Nanobody design against a VapC family toxin

The target is a type II toxin-antitoxin system VapC family toxin from the Terrabacteria group.

Target sequence: MKIVLDTNVLSELMKPQGSQTVKSWVAAQPRENLFTTSINQAEILGGIAIMPEGKRSKALQELAQAMFTEDFAGQILVFDSDSANCFAQITSDRRKKGKPIA

Starting nanobody, numbered sequentially like the target: EVQLVESGGGLVRAGGSLRLSCAASLRSSRIRIIDFGWFRQDPGKEREFVAAIEWRLDLKSYPDSVKGRFTISKDNARNAVYLQMNNLKPEDTAVYYCAVRTHRSRSRSEYDYWGQGTQVTVSS

Backbone model:
Amino acid sequence: MKIVLDTNVLSELMKPQGSQTVKSWVAAQPRENLFTTSINQAEILGGIAIMPEGKRSKALQELAQAMFTEDFAGQILVFDSDSANCFAQITSDRRKKGKPIA
Amino acid sequence: EVQLVESGGGLVRAGGSLRLSCAASLRSSRIRIIDFGWFRQDPGKEREFVAAIEWRLDLKSYPDSVKGRFTISKDNARNAVYLQMNNLKPEDTAVYYCAVRTHRSRSRSEYDYWGQGTQVTVSS
Repeated sequence: MKIVLDTNVLSELMKPQGSQTVKSWVAAQPRENLFTTSINQAEILGGIAIMPEGKRSKALQELAQAMFTEDFAGQILVFDSDSANCFAQITSDRRKKGKPIA
Repeated sequence: EVQLVESGGGLVRAGGSLRLSCAASLRSSRIRIIDFGWFRQDPGKEREFVAAIEWRLDLKSYPDSVKGRFTISKDNARNAVYLQMNNLKPEDTAVYYCAVRTHRSRSRSEYDYWGQGTQVTVSS
């Protein structure tokens, strides 16, 4: 079963002291079933880009780059205009959290 | 190019505890650990997964048979992992192996380097 991790879950994974509940849940899933989207990737990278320059922002940039290029290699769903329109219709009816894709 | 040294095995009564250690010696500063795993094997049986820790994101995995009793932890500075085994049962008796993956596997299941193993014996 494929699962799409949203930006909030990704942020928790990147924190050394992030939620152990979230980390344990992610760790319990087969890694081949864990996906994210190019929109979630953009949100993470964009959030880091607006941070003050320094050791913390540089460390987060390196972690994010490694996470997306290595940990999610081949598991980042590309979100185009047609997919965005369909996704917006579905999600306007529901709140977003990491949701399974069946 | 990675040498693994396990320690901490031994004989313990049922209900007792042991802590296993595994230290990785890296031949090159360019080698990166992707994850550590602990496995165990009885003679004549297939090797059984016991615990793993993904190094970058600190993601820990356990099968149901040991969940809640065993805990994997790491020491980044020493390239070492530990397996705390509590409430041990006779069925936990096995040779325990430390393993390391240093490449993103195309299959995501292959460990590159293995230790020689350490015996854990749980008497009733």

All structures and outcomes here are a model's predictions and have not been verified by measurement.

The first candidate is R56P, in the binder's CDR2. The starting design, which is the baseline, has no reliable pose, so R56 has no assignable contacts. The takeaway is that predicted binding deteriorates. The variant is equally hard to place, leaving the cause unknown.

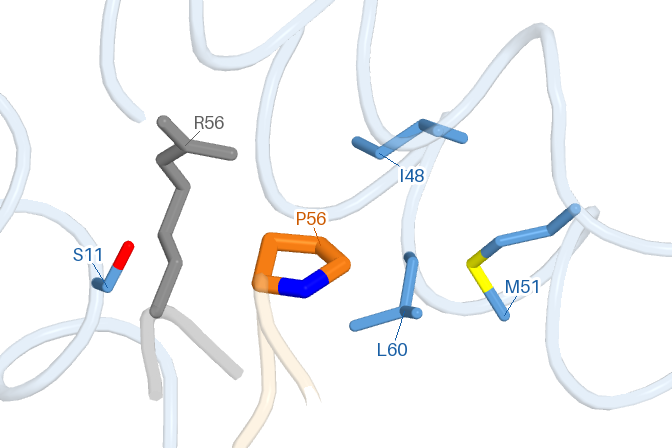
R56P near target S11, I48, M51 and L60, with the old binder overlaid on the new pose (old side chain gray, new orange, target residues blue). In every panel, a dashed line is a polar contact in that particular model; the text follows the consensus of the predictions, so the two can differ.

L57I changes the neighbouring residue, whose partners are also undefined. The outcome is a predicted loss of binding. No dependable pose emerges to explain it.

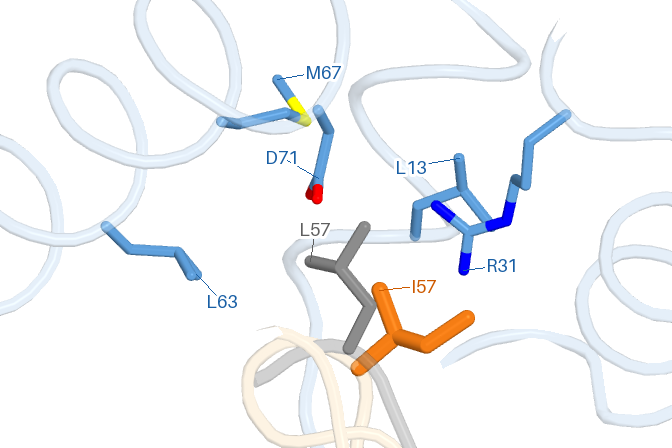
L57I with target L13, R31, L63, M67 and D71.

R108I replaces a CDR3 arginine, again without known contacts. Introducing it lowers predicted binding, and the complex remains too uncertain to interpret.

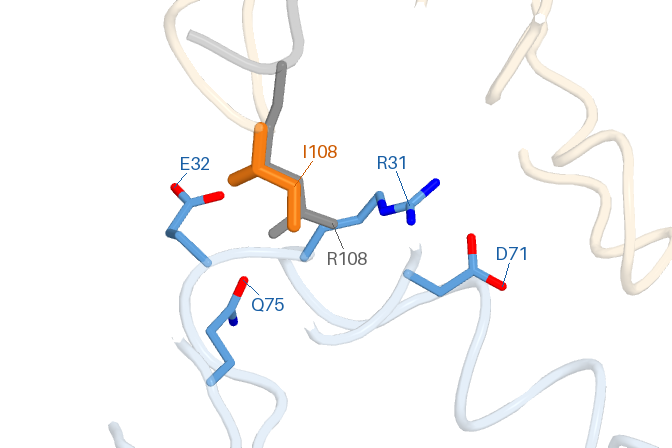
R108I with target R31, E32, D71 and Q75.

E54L removes a charge from CDR2 in the still unplaced binder. With this mutation, the complex is predicted to form more readily. A credible pose appears, with L54 against target R31. Leucine may suit the arginine's hydrocarbon stem, and losing the acid may ease the approach to target D71. E54L becomes the baseline.

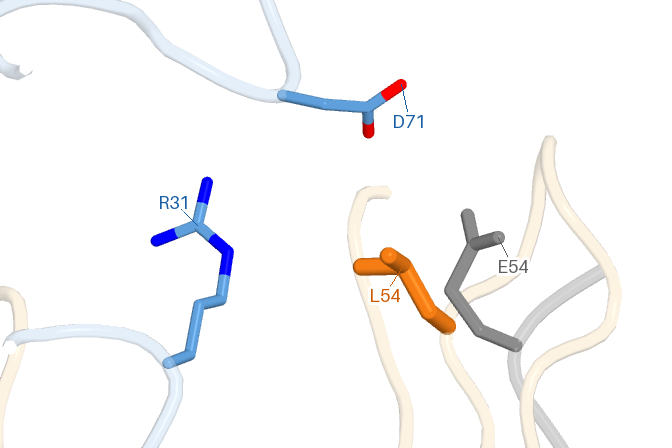
E54L with target R31 and D71.

L59I alters a CDR2 leucine that rests on the target's helical residues L13, K23 and V26. The consequence for complex formation is a large predicted loss. The pose becomes unreliable. Isoleucine is just as hydrophobic but branches nearer the backbone, so shape probably matters here.

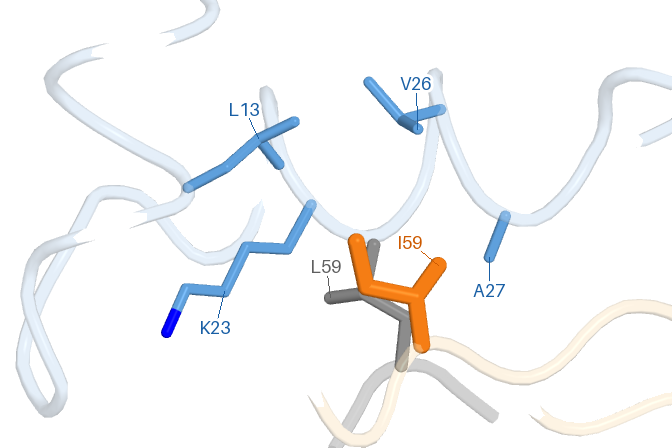
L59I with target L13, K23, V26 and A27.

R108S shortens an arginine that contacts target E32 and Q75, hydrogen bonds to Q75 and the A73 backbone, and lies near the like-charged R31. The takeaway is that predicted binding holds steady. Serine keeps only the E32 contact, so relief from repulsion may offset the lost bonds. The baseline is unchanged.

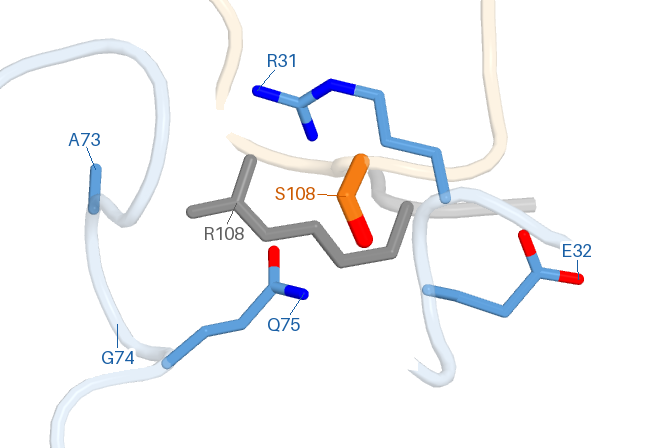
R108S with target R31, E32, A73, G74 and Q75.

R56F replaces an arginine that now lies against target L63, A66 and E70 and forms salt bridges with E70 and D71. The outcome is a large predicted loss of binding, with no trustworthy pose. An aromatic ring offers packing but cannot pair with the two acids, which is the likely problem.

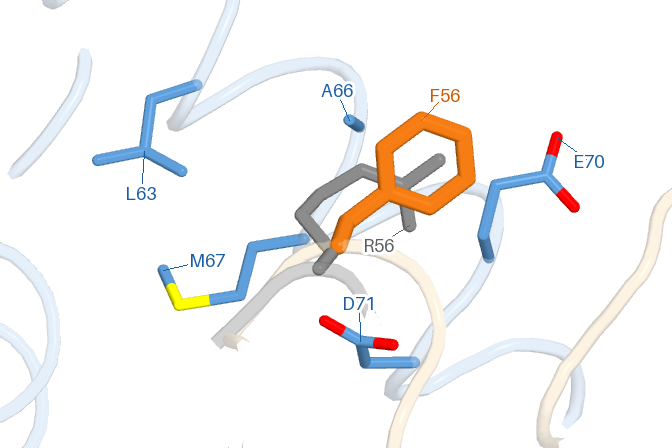
R56F with target L63, A66, M67, E70 and D71.

R56I puts an aliphatic side chain in place of the same salt-bridging arginine. Introducing it sharply lowers predicted binding, and the pose is again uncertain. Hydrophobic contact alone seems insufficient here.

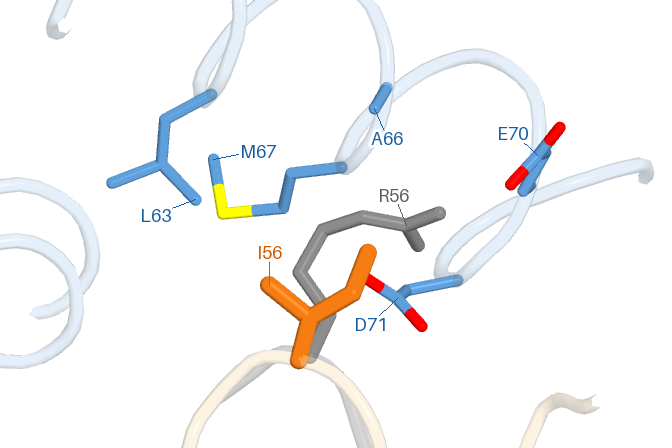
R56I overlaid on the earlier design's pose, with target L63, A66, M67, E70 and D71.

S61Y enlarges a CDR2 serine that sits against target A27. With this mutation, the complex is predicted to form less readily. Tyrosine touches both A27 and R31, but binder R56 loses its packing on target E70, as does binder R108 on target E32. The ring may nudge the binder out of position.

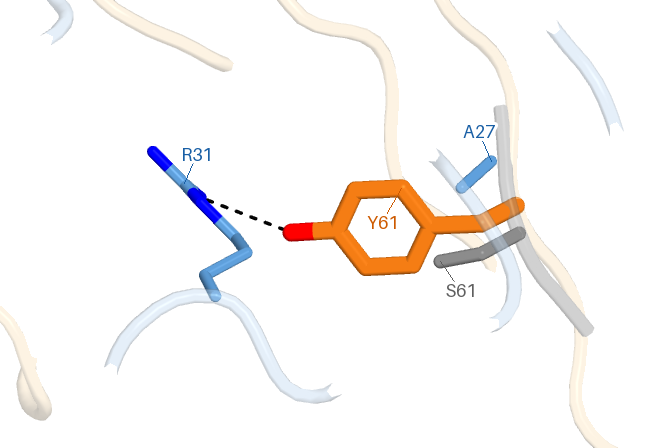
S61Y with target A27 and R31.

R108N returns to the arginine beside target R31, E32, A73 and Q75. It makes no real difference to predicted complex formation. Asparagine hydrogen bonds to R31 and Q75 and contacts E32 and Q75, while binder H103 and S109 settle against target E70 and E32, respectively. These contacts apparently only match those given up, and the mutation is not kept.

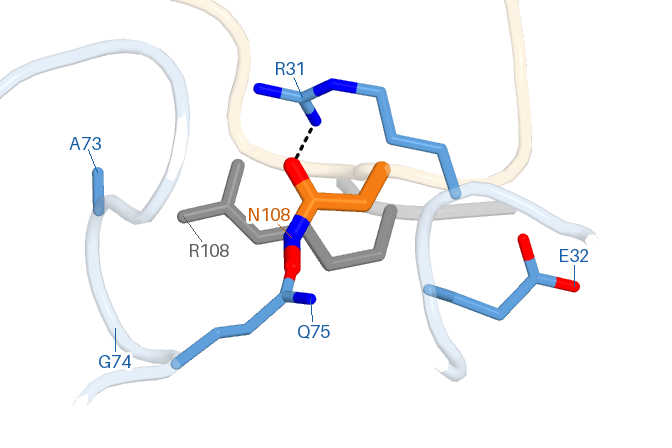
R108N with target R31, E32, A73, G74 and Q75.

R108F exchanges that arginine, with its hydrogen bonds to target A73 and Q75, for a ring. The takeaway is that predicted binding stays about level. Phenylalanine lies against target R31, E32 and Q75. Three quite different neutral residues are thus tolerated, suggesting that the arginine's bonds are dispensable. The baseline retains R108.

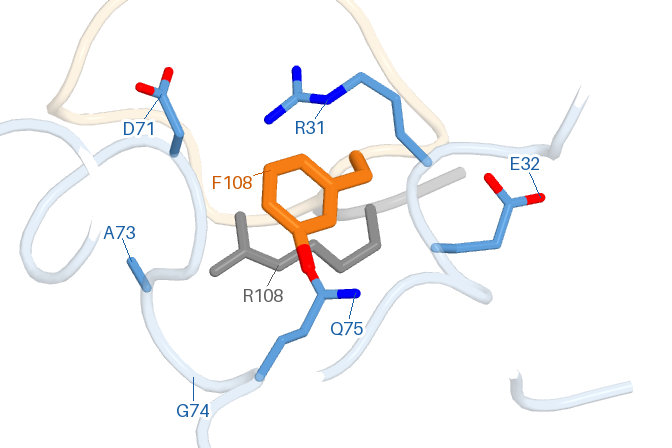
R108F with target R31, E32, D71, A73, G74 and Q75.

I34Y changes a CDR1 isoleucine that packs against target E70. The outcome is a predicted loss of binding. The pose can no longer be trusted, perhaps because tyrosine crowds the acid that binder R56 pairs with.

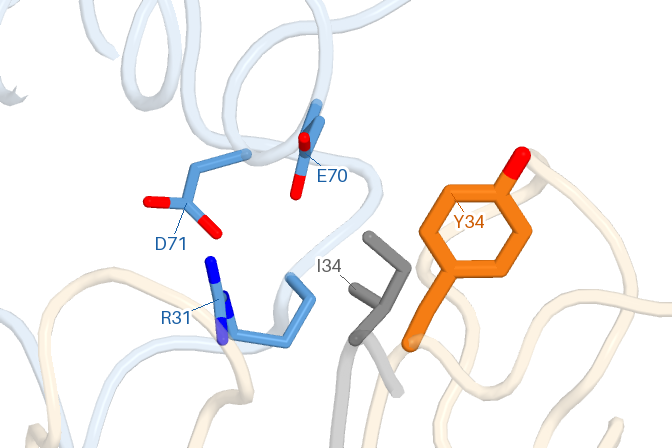
I34Y with target R31, E70 and D71.

H103N swaps a CDR3 histidine that only grazes target E70. Introducing it leaves predicted binding intact. Asparagine makes the same faint contact, so the position seems peripheral, and H103 stays.

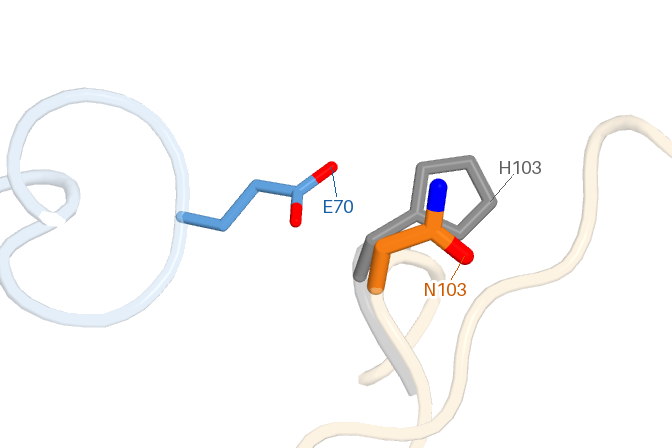
H103N with target E70.

R101E reverses the charge of a CDR3 arginine lying close to target R31. With this mutation, the complex is predicted to form more readily. E101 makes a salt bridge with R31. Turning repulsion into attraction probably outweighs the packing lost between binder R56 and target E70 and between binder S61 and target A27. The baseline is now E54L+R101E.

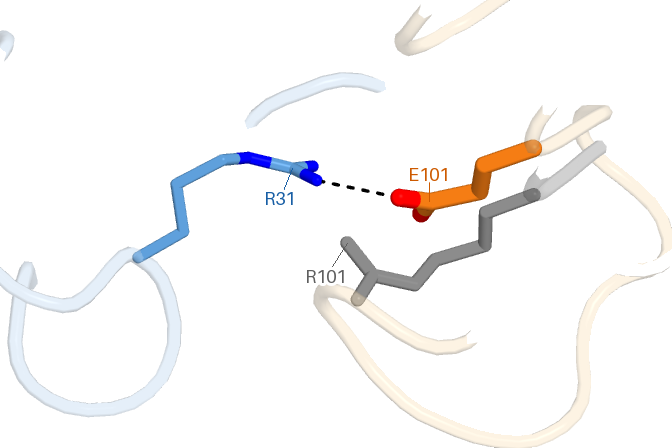
R101E with target R31.

R108E reverses another charge near target R31. In this baseline, R108 contacts target E32 and Q75 and hydrogen bonds to the E70 backbone. The consequence for complex formation is a predicted loss. Glutamate only brushes E32, and binder E101 loses its bridge to R31, although binder R104 gains a hydrogen bond to the target's D71 backbone. The target's nearby acids probably make this a poor site for negative charge.

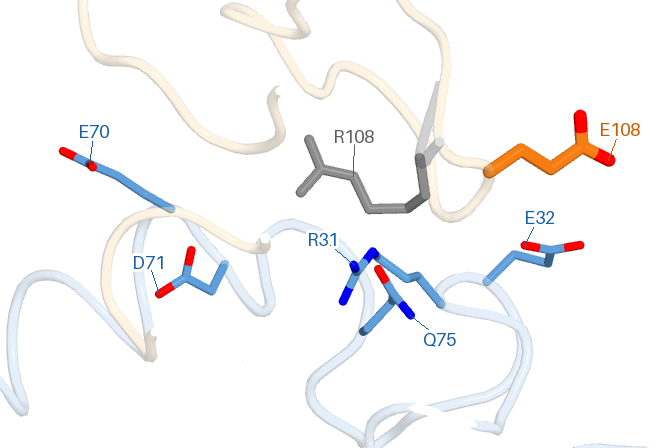
R108E with target R31, E32, E70, D71 and Q75.

R56K keeps the charge of the arginine that bridges target E70 and D71 and now rests on L63, A66 and M67. The takeaway is that predicted binding deteriorates severely. No reliable pose remains. Since lysine fares as poorly as the hydrophobic replacements, arginine's reach and broad guanidinium group are probably needed to engage both acids.

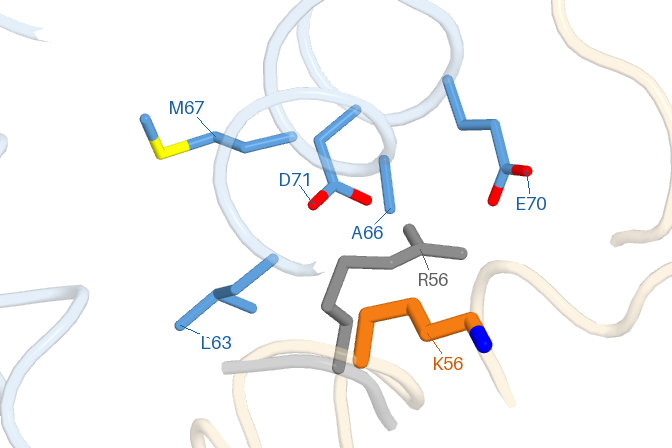
R56K with target L63, A66, M67, E70 and D71.

S109G removes a CDR3 side chain that lightly touches target R31 and E32. The outcome is a predicted gain in binding. Glycine's own contacts are just as faint, but binder R108 now packs against target D71, and binder S61 trades a hydrogen bond to the target's A27 backbone for packing on that residue. Added flexibility may let the loop settle better. The baseline becomes E54L+R101E+S109G.

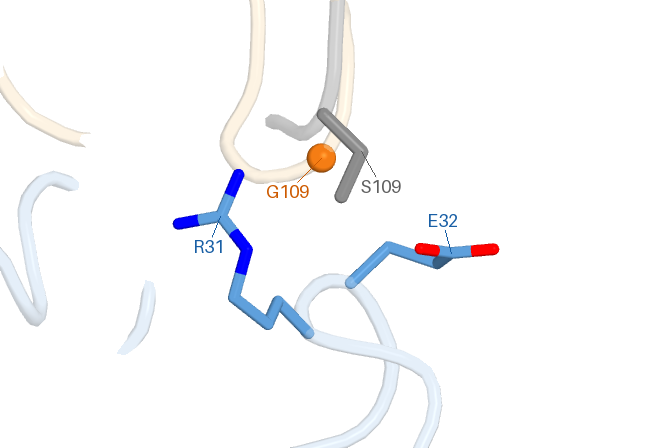
S109G with target R31 and E32.

D35L replaces a CDR1 aspartate that forms a salt bridge with target R31. Introducing it lowers predicted binding. Leucine still touches R31, but the charge pair is gone, as is the packing of binder R108 on target D71. Unlike position 54, this site appears to need its acid.

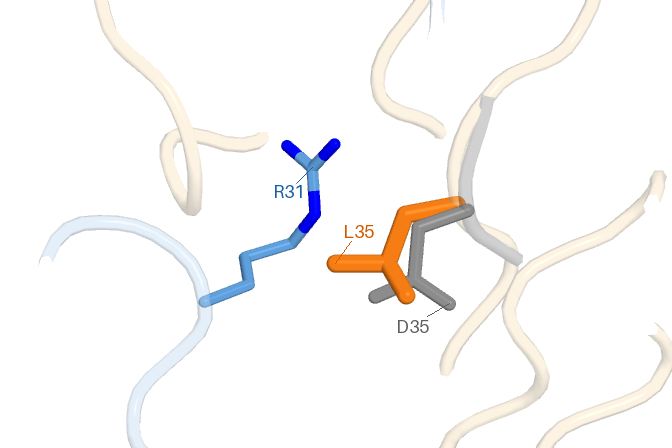
D35L with target R31.

S61R puts a long, charged side chain in place of the serine against target A27. With this mutation, the complex is predicted to form less readily. Arginine scarcely reaches A27. Binder L59 picks up that contact, and binder R108 exchanges packing on target D71 for hydrogen bonds to Q75 and the D71 backbone, but binder D35 loses its bridge to target R31. As with tyrosine, bulk here seems to disturb contacts elsewhere.

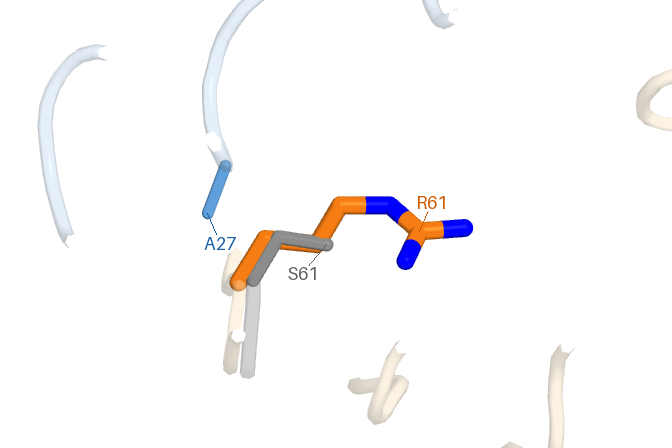
S61R with target A27.

The best design overall is E54L+R101E+S109G, which has a confidently modelled interface and far better predicted binding than the start.

Final sequence: EVQLVESGGGLVRAGGSLRLSCAASLRSSRIRIIDFGWFRQDPGKEREFVAAILWRLDLKSYPDSVKGRFTISKDNARNAVYLQMNNLKPEDTAVYYCAVETHRSRSRGEYDYWGQGTQVTVSS

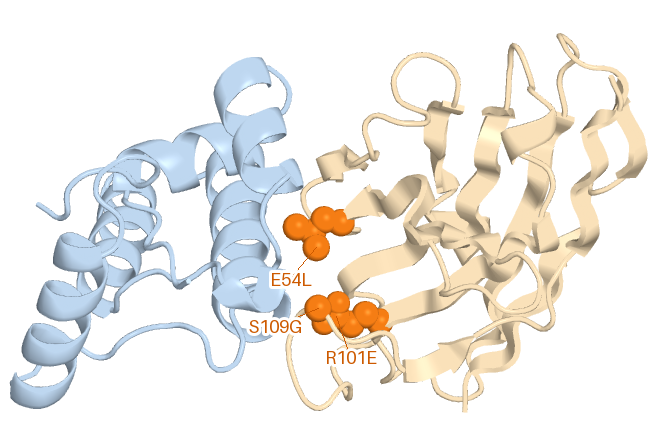
The final complex, with the target pale blue, the binder pale orange and side chains that differ from the start as orange spheres.

The predictions favor a binder that complements two oppositely charged sites on the target. Target R31 is best met by acids at binder positions 35 and 101 and a leucine at 54. Target E70 and D71 call for arginine at binder position 56, which also packs on target L63 and A66. Binder I34 and R32 support that site by resting on E70, and R32 adds a salt bridge, although it is untested by mutation.

Hydrophobic contact comes from two binder leucines, L57 on target L13 and M67, and L59 on target L13, K23 and V26. The predictions also favor a small residue at binder position 61 and glycine at 109, while 103 accepts asparagine and 108 accepts several neutral residues. They argue against replacing R56, even with lysine, and against isoleucine at 59, bulk at 34 or 61, removing the acid at 35, or adding one at 108.